Reshaping an antibody against an LpdD-like chaperone-like protein

An arginine on a helix near the C-terminus was the most distinctive residue of the site, offering a binder both a positive charge and a long aliphatic stem to pack against. It belonged to an LpdD-like chaperone-like domain-containing protein from Methanosarcinaceae, and the site also took in the protein's N-terminal strand and the loop after the helix. All structures and binding outcomes described here came from computational prediction, not from measurement.

Target sequence: MIQITRKVGRAELILDAKKLGNDYLLTLMGGKEHAGAVAVGVFDEKSQRASSSVISLPGHREEQIALQGARHVSKATRQTTVFIVGIHLDDITPEEIRDTISVSDEMVKSFITFYERSNNTVGEKK

Starting antibody Fv: VH: EVQLVESGGGVVQPGRSLRLSCAASGFTFSRRWMHWVRQAPGRGLEWVAVINNNGDKTHYVDSVKGRFTISRDNSKNTLYLQMNSLRAEDTAVYFCASLSTGIREDFDYWGQGTLVTVSS VL: DIQMTQSPSSLSASVGDRVTITCRASQSVSELLNWYQQKPGKAPNLLIFAANKLQSGVPSRFSGSGSGTEFTLTISSLQPEDFAAYYCLQFLEDPFTFGQGTRLEIK

In silico complex, binder last:
């Protein structure tokens, strides 16, 4: 299990990554932990493309983080990704929302960089 | 036999530039992420920079960002470090390396280093 | 950046002693920590990868433990050839950071 931690203002975000066979389960939690959004990323070997789908629970706005993260991880790993995001801060400000999204994306990219280094993946054109 | 051989070290004045080279043999260079690690005389190790296998991703320690550029030429099996605006604190032995940085066992490759001395 | 603090900075021990060296991270690095041995005038050698996994060819008297923020390298029965500097390295995130090192001297 890989854990990445970031402090974002008054919150601590924790990204956990666990293998499910060859696939990955990621969780990103902050503030009051919960299941705000659940995304599944998949990779299609024929098209060489990743795609994702998200289920957002009522009253939660983590879908952007979950959707993009699951797709990015599946693109890099060529595997299925389950990504559960639950970030809740009471009276969250627009600045805190932007910062949380930005840091969440950075944390997912950090995991992808770790994956690429540890598996000696040949670089792909972007 | 794996070999990493650094060259290009020397004595330079502050503010000047040097380019380090690292010639690789004995492994598939183009499949490995490459690193520079430095060690000031009598001091500990400091990671400096990394470049991925095809050269399109790089990362640096903050103290060298904007001054140092890591690059590679896979057709020549050579890693480079362009060091600009050198400072006294950049004085160190510079190692070319390919670090094992995963949860699976992999080989760790190191050169023997090249000395860079920055003094007035 | 993740800071790695190593202790002790130096120690002396006799052949046959059990030696422990500790590395503390400023934030969790999970199990993503390597231990290196460096002999004078030489490049570092990997001893332990992923906190507790012994690199092939390394004597079994070396072992690693820990996860998260606290890590320990143990030499169970010190040998004369273990005179060296020892470093931890976190590789969770860039920039990679080494501990400041531990110099081990044999009495």
């Amino acid at each position: 299990m890989i854990q990445i931690t970031r402090k974002v203002g008054r919150a601590e975000l924790i990204l956990d990554a666990k293998k499910l066979g060859n696939d990955y389960l990621l969780t990103l939690m902050g503030g009051k932990e919960h299941a705000g959004a659940v995304a599944v990323g998949v990779f299609d070997e024929k098209s060489q493309r990743a795609s994702s789908s998200v289920i957002s629970l009522p009253g939660h706005r983590e879908e952007q983080i979950a959707l993009q993260g699951a797709r990015h991880v599946s693109k890099a790993t060529r595997q299925t990704t389950v990504f559960i995001v639950g970030i809740h801060l009471d009276d969250i400000t627009p600045e805190e929302i932007r910062d949380t999204i930005s840091v969440s994306d950075e944390m997912v990219k950090s995991f992808i960089t770790f994956y690429e280094r540890s598996n000696n993946t040949v670089g792909e054109k972007k | 036999e794996v070999q990493l051989v650094e060259s290009g070290g020397g004595v330079v004045q502050p503010g000047r530039s040097l380019r380090l080279s690292c010639a690789a043999s004995g492994f598939t260079f183009s499949r490995r992420w490459m690193h520079w690690v430095r060690q000031a005389p009598g001091r500990g190790l400091e990671w400096v920079a990394v470049i991925n296998n095809n050269g399109d991703k790089t990362h640096y320690v903050d103290s060298v960002k904007g001054r140092f550029t890591i690059s590679r030429d896979n057709s020549k099996n050579t890693l480079y470090l362009q060091m600009n605006s050198l400072r006294a604190e950049d004085t160190a032995v510079y190692f070319c390396a390919s670090l094992s940085t995963g949860i699976r066992e992999d080989f760790d490759y190191w050169g023997q280093g090249t000395l860079v001395t920055v003094s007035s | 950046d993740i800071q790695m603090t190593q202790s002790p900075s130096s120690l002396s021990a006799s052949v046959g002693d059990r030696v422990t060296i500790t590395c503390r991270a400023s934030q969790s690095v999970s199990e993503l920590l390597n231990w290196y041995q460096q002999k004078p005038g030489k490049a570092p050698n990997l001893l332990i990868f992923a906190a507790n996994k012994l690199q092939s060819g390394v004597p079994s008297r070396f072992s690693g433990s820990g996860s998260g923020t606290e890590f320990t390298l143990t030499i169970s029965s010190l040998q004369p050839e273990d005179f060296a500097a020892y470093y931890c390295l976190q590789f969770l995130e860039d920039p990679f950071t080494f501990g400041q090192g531990t110099r081990l001297e044999i009495k």

HC and LC denote the antibody's heavy and light chains, each numbered sequentially. In the starting model, the arginine, target R117, formed a salt bridge with LC D94, hydrogen bonded to the backbone of LC F91 and L92, and lay against LC F96 and HC W33. HC W33 also covered target T113 and E116, and HC K57 paired with E116. Along the target's strand, LC L32 rested on I2, LC L92 on I4, and LC E93 paired with R6. Each mutant was made from the best design so far, called the template, and judged against it.

The double mutant HC G102L+LC L92F was predicted to diminish binding greatly. In the template, HC G102 in CDR-H3 had only grazed target S118, while LC L92 in CDR-L3 had packed on target I4 and hydrogen bonded to R117 through its backbone. The mutant could not be placed on the target with confidence. Both substitutions added bulk and either might have crowded the interface, so the blame could not be assigned.

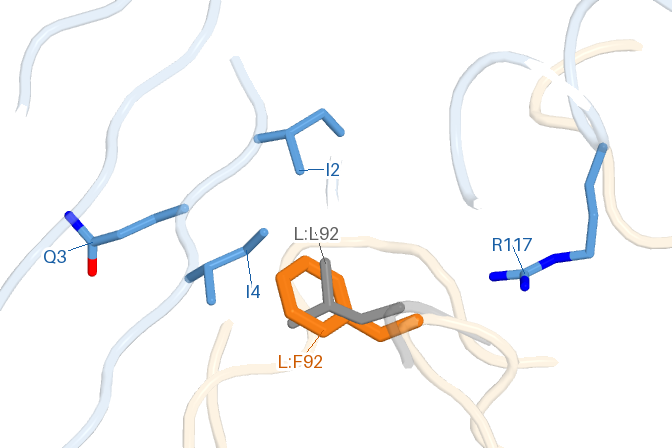
LC L92F beside target I2, Q3, I4 and R117, with the old side chain gray, the new one orange and target residues blue. In every panel, a dashed line is a polar contact in that particular model; some don't hold up in repeat predictions, and the text doesn't count them.

LC L92Q, made alone, was far inferior by the score. Glutamine could in principle have kept the backbone hydrogen bond to target R117, but it put a polar amide where leucine had met the hydrocarbon of I4. No reliable complex emerged, which suggested that the nonpolar side chain mattered in its own right.

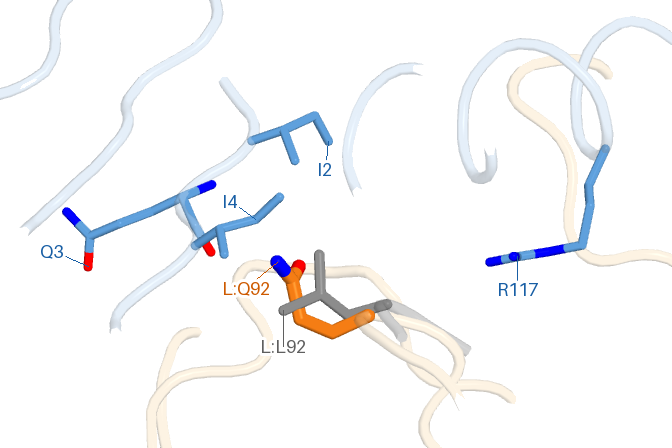
LC L92Q with target I2, Q3, I4 and R117.

At the neighboring position, LC E93W was expected to hurt badly. The glutamate had linked two parts of the target, forming a salt bridge with R6 on the strand and a hydrogen bond with S110 on the helix. Tryptophan was much larger and carried no charge, and the model found no dependable way to dock the mutant.

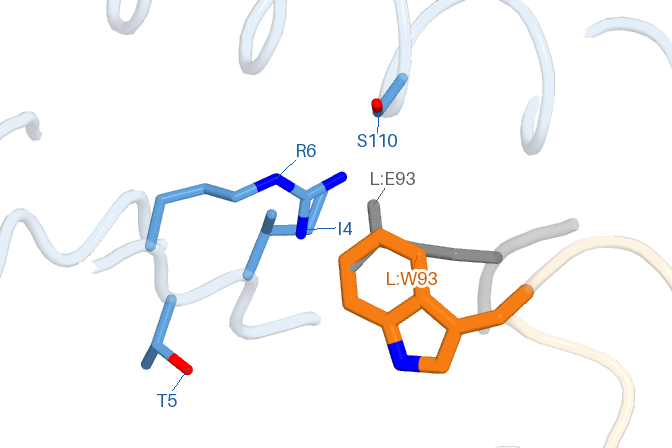
LC E93W with target I4, T5, R6 and S110.

LC E93Y also ranked far below the template, and its binding mode was likewise uncertain. Tyrosine had a hydroxyl that might have served target S110, but nothing to balance the charge of R6. Hydrogen bonding ability on a bulky ring was apparently no replacement for the carboxylate.

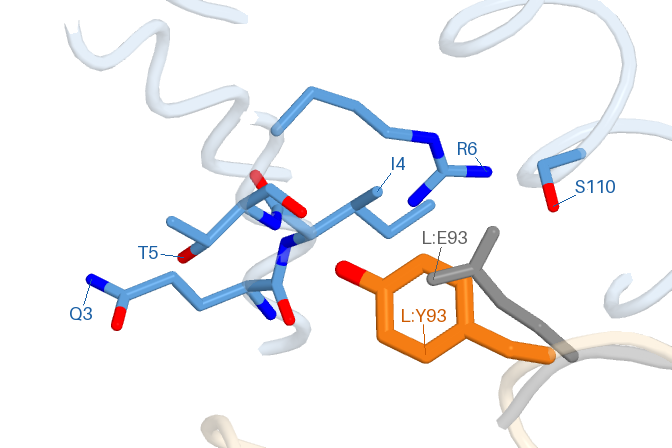
LC E93Y among target Q3, I4, T5, R6 and S110.

HC F107R was predicted to boost binding, and this mutant became the template. The substitution exchanged an aromatic ring in CDR-H3 for a flexible cation, yet neither side chain made a lasting contact with the target. The contacts therefore did not explain the gain, although an indirect effect on the loop's shape was possible.

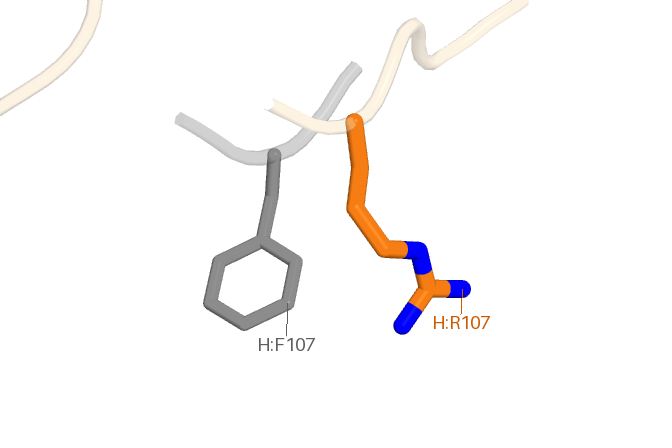
HC F107R, with no target residue near enough to be drawn.

HC R32Y, in CDR-H1, was about level with the new template by the score. Neither arginine nor tyrosine engaged the target steadily. Elsewhere, LC E93 picked up packing against target I4, but with no net benefit, and the arginine was retained.

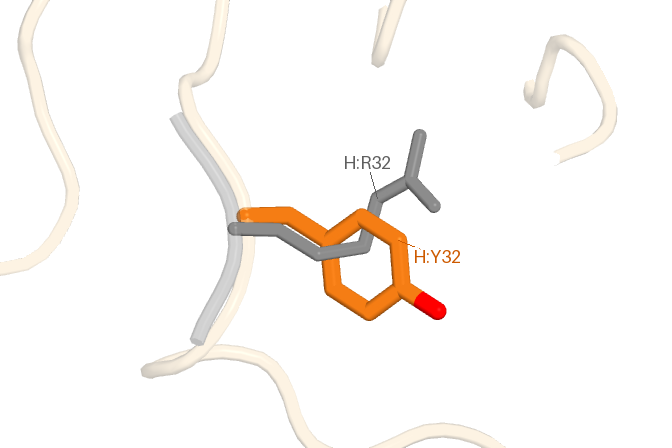
HC R32Y, with no target residue in drawing range.

LC D94E was expected to help. Although the CDR-L3 aspartate had paired with target R117 in the starting model, in the current template it merely brushed T113 and R117. Glutamate formed a salt bridge with R117. Its extra methylene probably let the same negative charge reach the guanidinium group more comfortably. The substitution was carried forward alongside HC F107R.

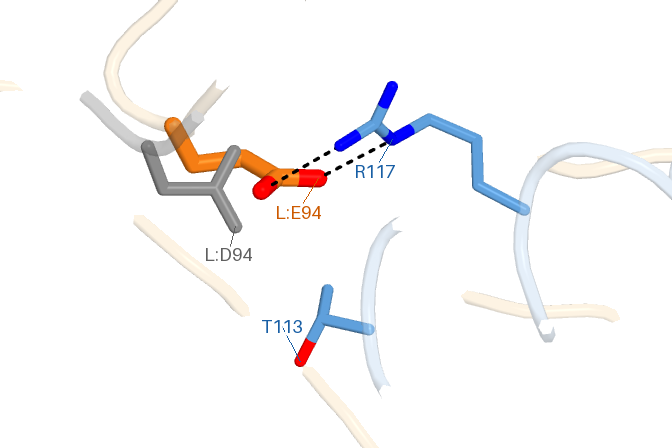
LC D94E next to target T113 and R117.

With LC E93F, predicted binding fell sharply. In this template the glutamate packed on target I4 as well as bonding to R6 and S110. Phenylalanine might have suited I4, but it could make neither polar interaction, and no credible docking arrangement was found. All the aromatic replacements had both added bulk and removed charge, so they could not separate those two causes.

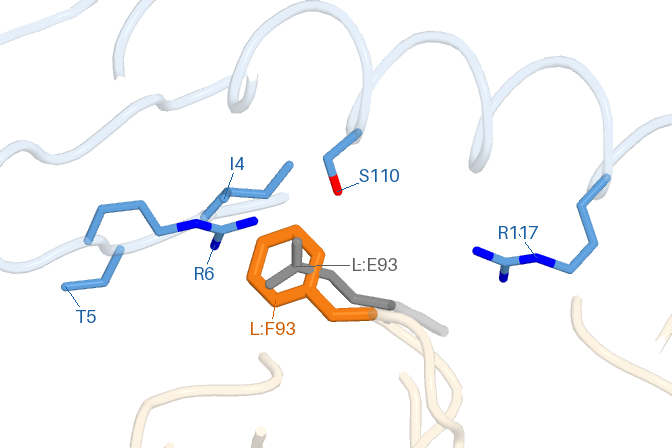
LC E93F with target I4, T5, R6, S110 and R117.

LC L92E proved far inferior by the score and left the antibody without a well-defined position on the target. The leucine's packing on target I4 and backbone bond to R117 could no longer be established. Burying a carboxylate against an isoleucine is costly because it must shed its water. Together with the glutamine result, this implied that position 92 needed a nonpolar side chain, even with acidic neighbors at 93 and 94.

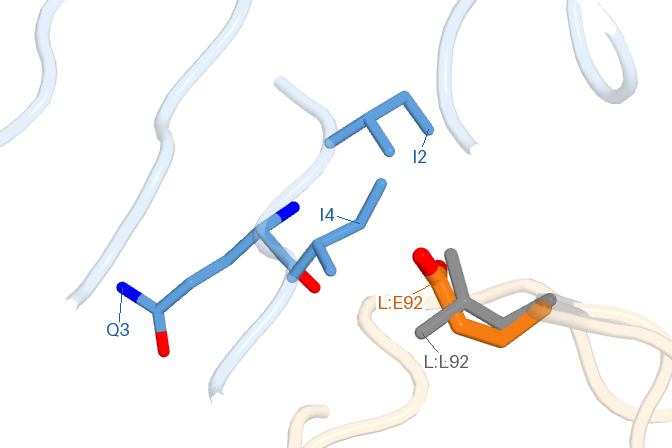
LC L92E beside target I2, Q3 and I4.

HC D106Y was predicted to leave binding essentially unchanged. This CDR-H3 aspartate, first modelled hydrogen bonding to target N120, lay against T121 in the template. Tyrosine made no persistent contact, so the touch on the target's loop seemed to be worth little. The template stood.

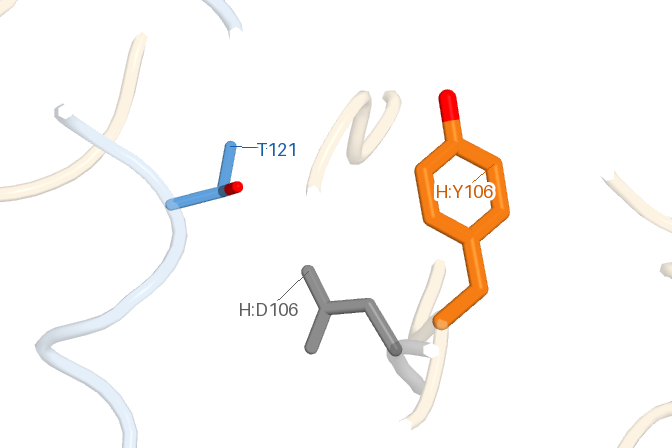
HC D106Y near target T121.

LC E31I, in CDR-L1, was expected to hurt severely. The glutamate had made only glancing contact with target M1, and isoleucine held no steady contact at all. So small a difference did not account for the outcome. The acid may have contributed longer-range attraction, or the branched isoleucine may have disturbed the loop that carried LC S30 and L32.

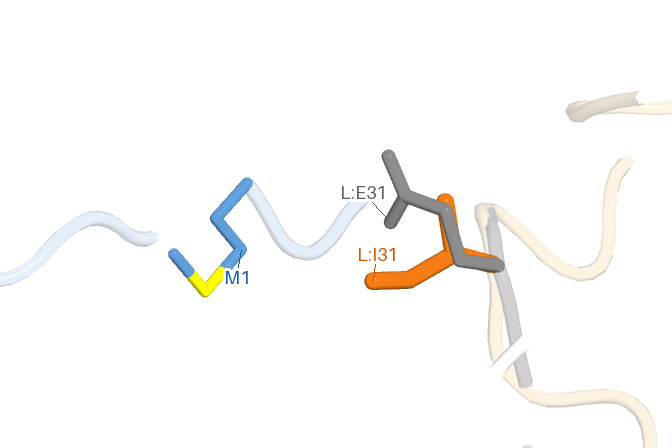
LC E31I near target M1.

For HC R32T, the prediction was neither a real gain nor a real loss, and the substitution was not kept. By this stage the template's arginine formed a salt bridge with target E124, which the short, neutral threonine gave up without finding another partner. An ion pair on a loop at the rim of a site is often exposed to water and worth little, and that was plausibly the case here.

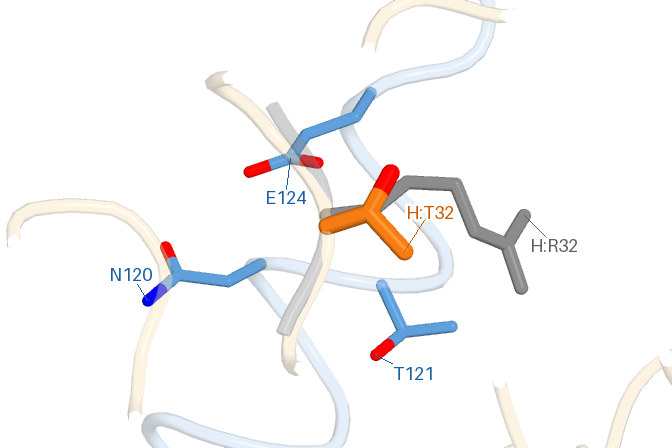
HC R32T with target N120, T121 and E124.

HC D106E ranked on a par with the template and was also set aside. Glutamate kept the charge but lost the aspartate's packing on target T121. The same lengthening that had been favorable at LC 94 achieved nothing here, perhaps because it brought no charged partner within reach.

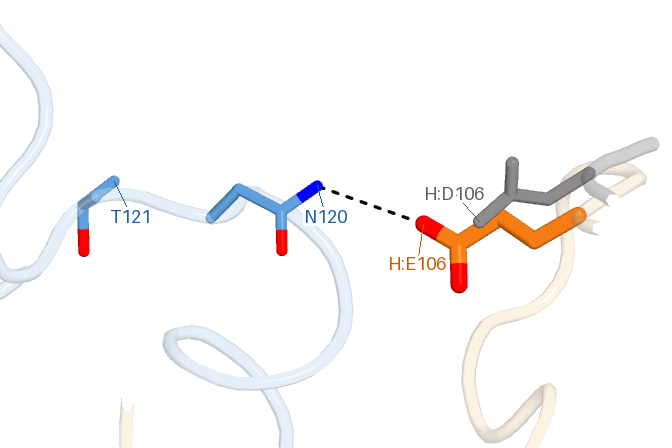
HC D106E near target N120 and T121.

LC E93S was predicted to diminish binding steeply. Serine kept none of the glutamate's contacts with target I4, R6 and S110, and the antibody settled in a different position. The hydrogen bonds from LC Q27 to the backbone of target T5 and from the LC L92 backbone to R117 were lost. HC I103 now packed on target F114 and Y115 and made a backbone hydrogen bond to S118, but this did not compensate. Because serine was small, excess bulk could not be the whole explanation for the results at position 93.

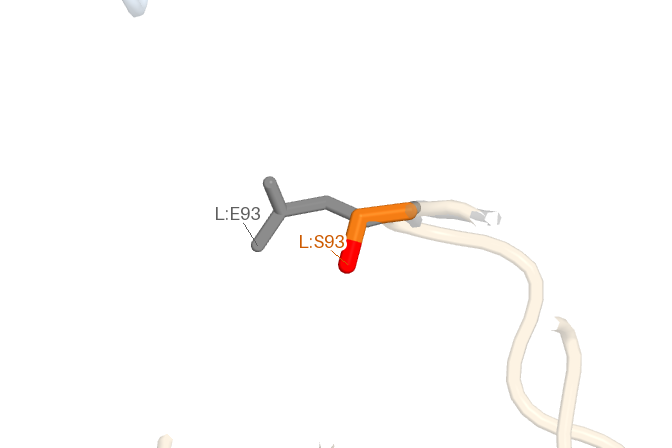
LC E93S, with no target residue close enough to appear.

LC E93N was likewise far inferior by the score, and no trustworthy complex was obtained. Asparagine could hydrogen bond, but it was neutral and shorter than the glutamate that had spanned target I4, R6 and S110. Every replacement at this position, large or small, had removed the negative charge, making the salt bridge with R6 the likeliest common requirement.

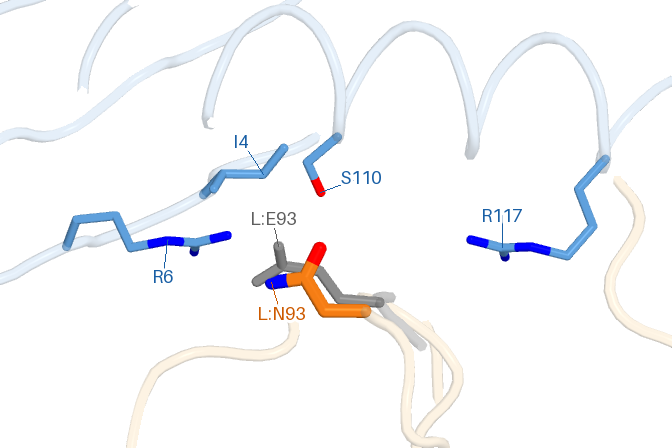
LC E93N with target I4, R6, S110 and R117.

The double mutant LC F91G+F96L was predicted to boost binding greatly and became the template. Both substitutions removed aromatic rings from CDR-L3. Position 91 had bonded to target R117 through its backbone, and glycine preserved that bond. At position 96, phenylalanine had packed on R117, whereas leucine hardly reached it. New contacts appeared elsewhere: HC T101 hydrogen bonded to target R117, HC R32 packed on N120, and LC L92 extended its packing to F114. Clearing bulk may have let both chains settle more closely around the helix, but neither substitution was tested alone, so the credit belonged to the pair.

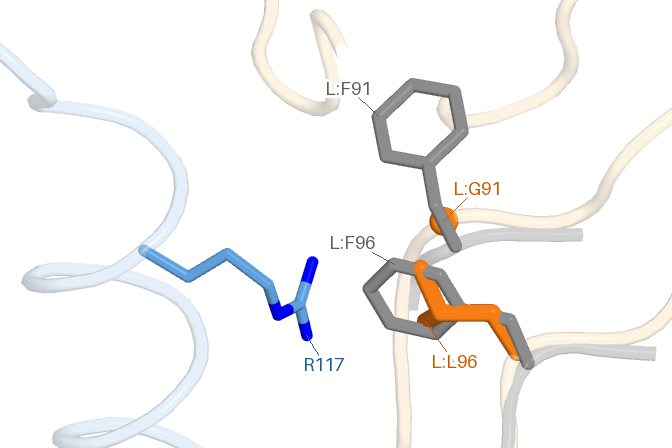
LC F91G+F96L around target R117.

HC R104K, in CDR-H3, was expected neither to help nor to hurt appreciably. Arginine had hydrogen bonded to target N119, while lysine kept the positive charge but had no stable partner. This contact with the target's loop also appeared dispensable, and the template was left as it was.

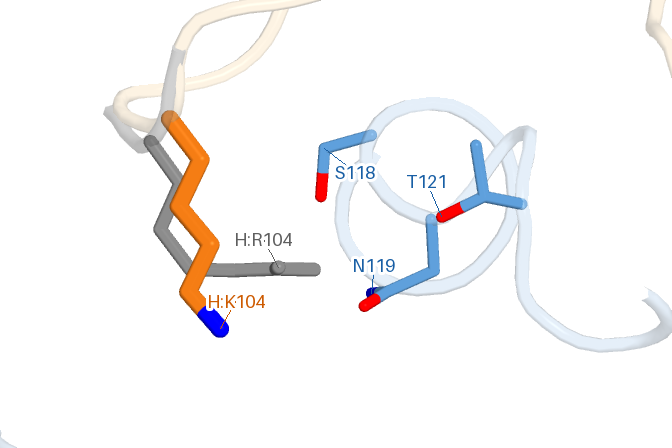
HC R104K with target S118, N119 and T121.

The best design overall thus carried HC F107R and LC F91G+D94E+F96L. It was far superior to the starting antibody by the score, and its interface was predicted with confidence.

Final antibody Fv: VH: EVQLVESGGGVVQPGRSLRLSCAASGFTFSRRWMHWVRQAPGRGLEWVAVINNNGDKTHYVDSVKGRFTISRDNSKNTLYLQMNSLRAEDTAVYFCASLSTGIREDRDYWGQGTLVTVSS VL: DIQMTQSPSSLSASVGDRVTITCRASQSVSELLNWYQQKPGKAPNLLIFAANKLQSGVPSRFSGSGSGTEFTLTISSLQPEDFAAYYCLQGLEEPLTFGQGTRLEIK

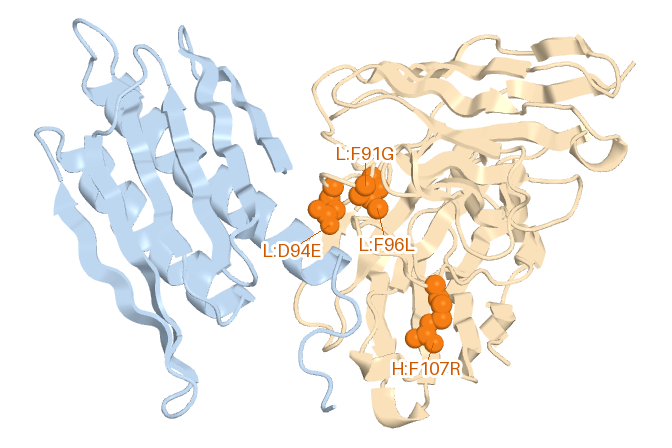
The whole final complex, with the target pale blue, the antibody pale orange and the side chains that differ from the start as orange spheres.

Taken together, the predictions favored a binder that surrounded target R117 while also holding the N-terminal strand. R117 was best served by a glutamate at LC 94, backbone hydrogen bonds from LC 91 and 92, and a hydrogen bond from HC T101, with the smaller glycine and leucine together preferred over phenylalanines at LC 91 and 96. Target I4 and F114 called for a nonpolar side chain, supplied by LC L92, and target R6 and S110 for an acid, supplied by LC E93. HC W33 on target T113, E116 and R117, HC K57 opposite E116, and LC L32 on I2 and F114 completed the modelled interface, although these were never varied.

The predictions argued against polar or charged residues at LC 92, neutral residues at LC 93, and the combination HC G102L+LC L92F. They also favored glutamate over isoleucine at LC 31 and arginine over phenylalanine at HC 107, for reasons the contacts did not reveal. The substitutions tried at HC 32, 104 and 106, facing the target's loop from N119 to E124, made little predicted difference.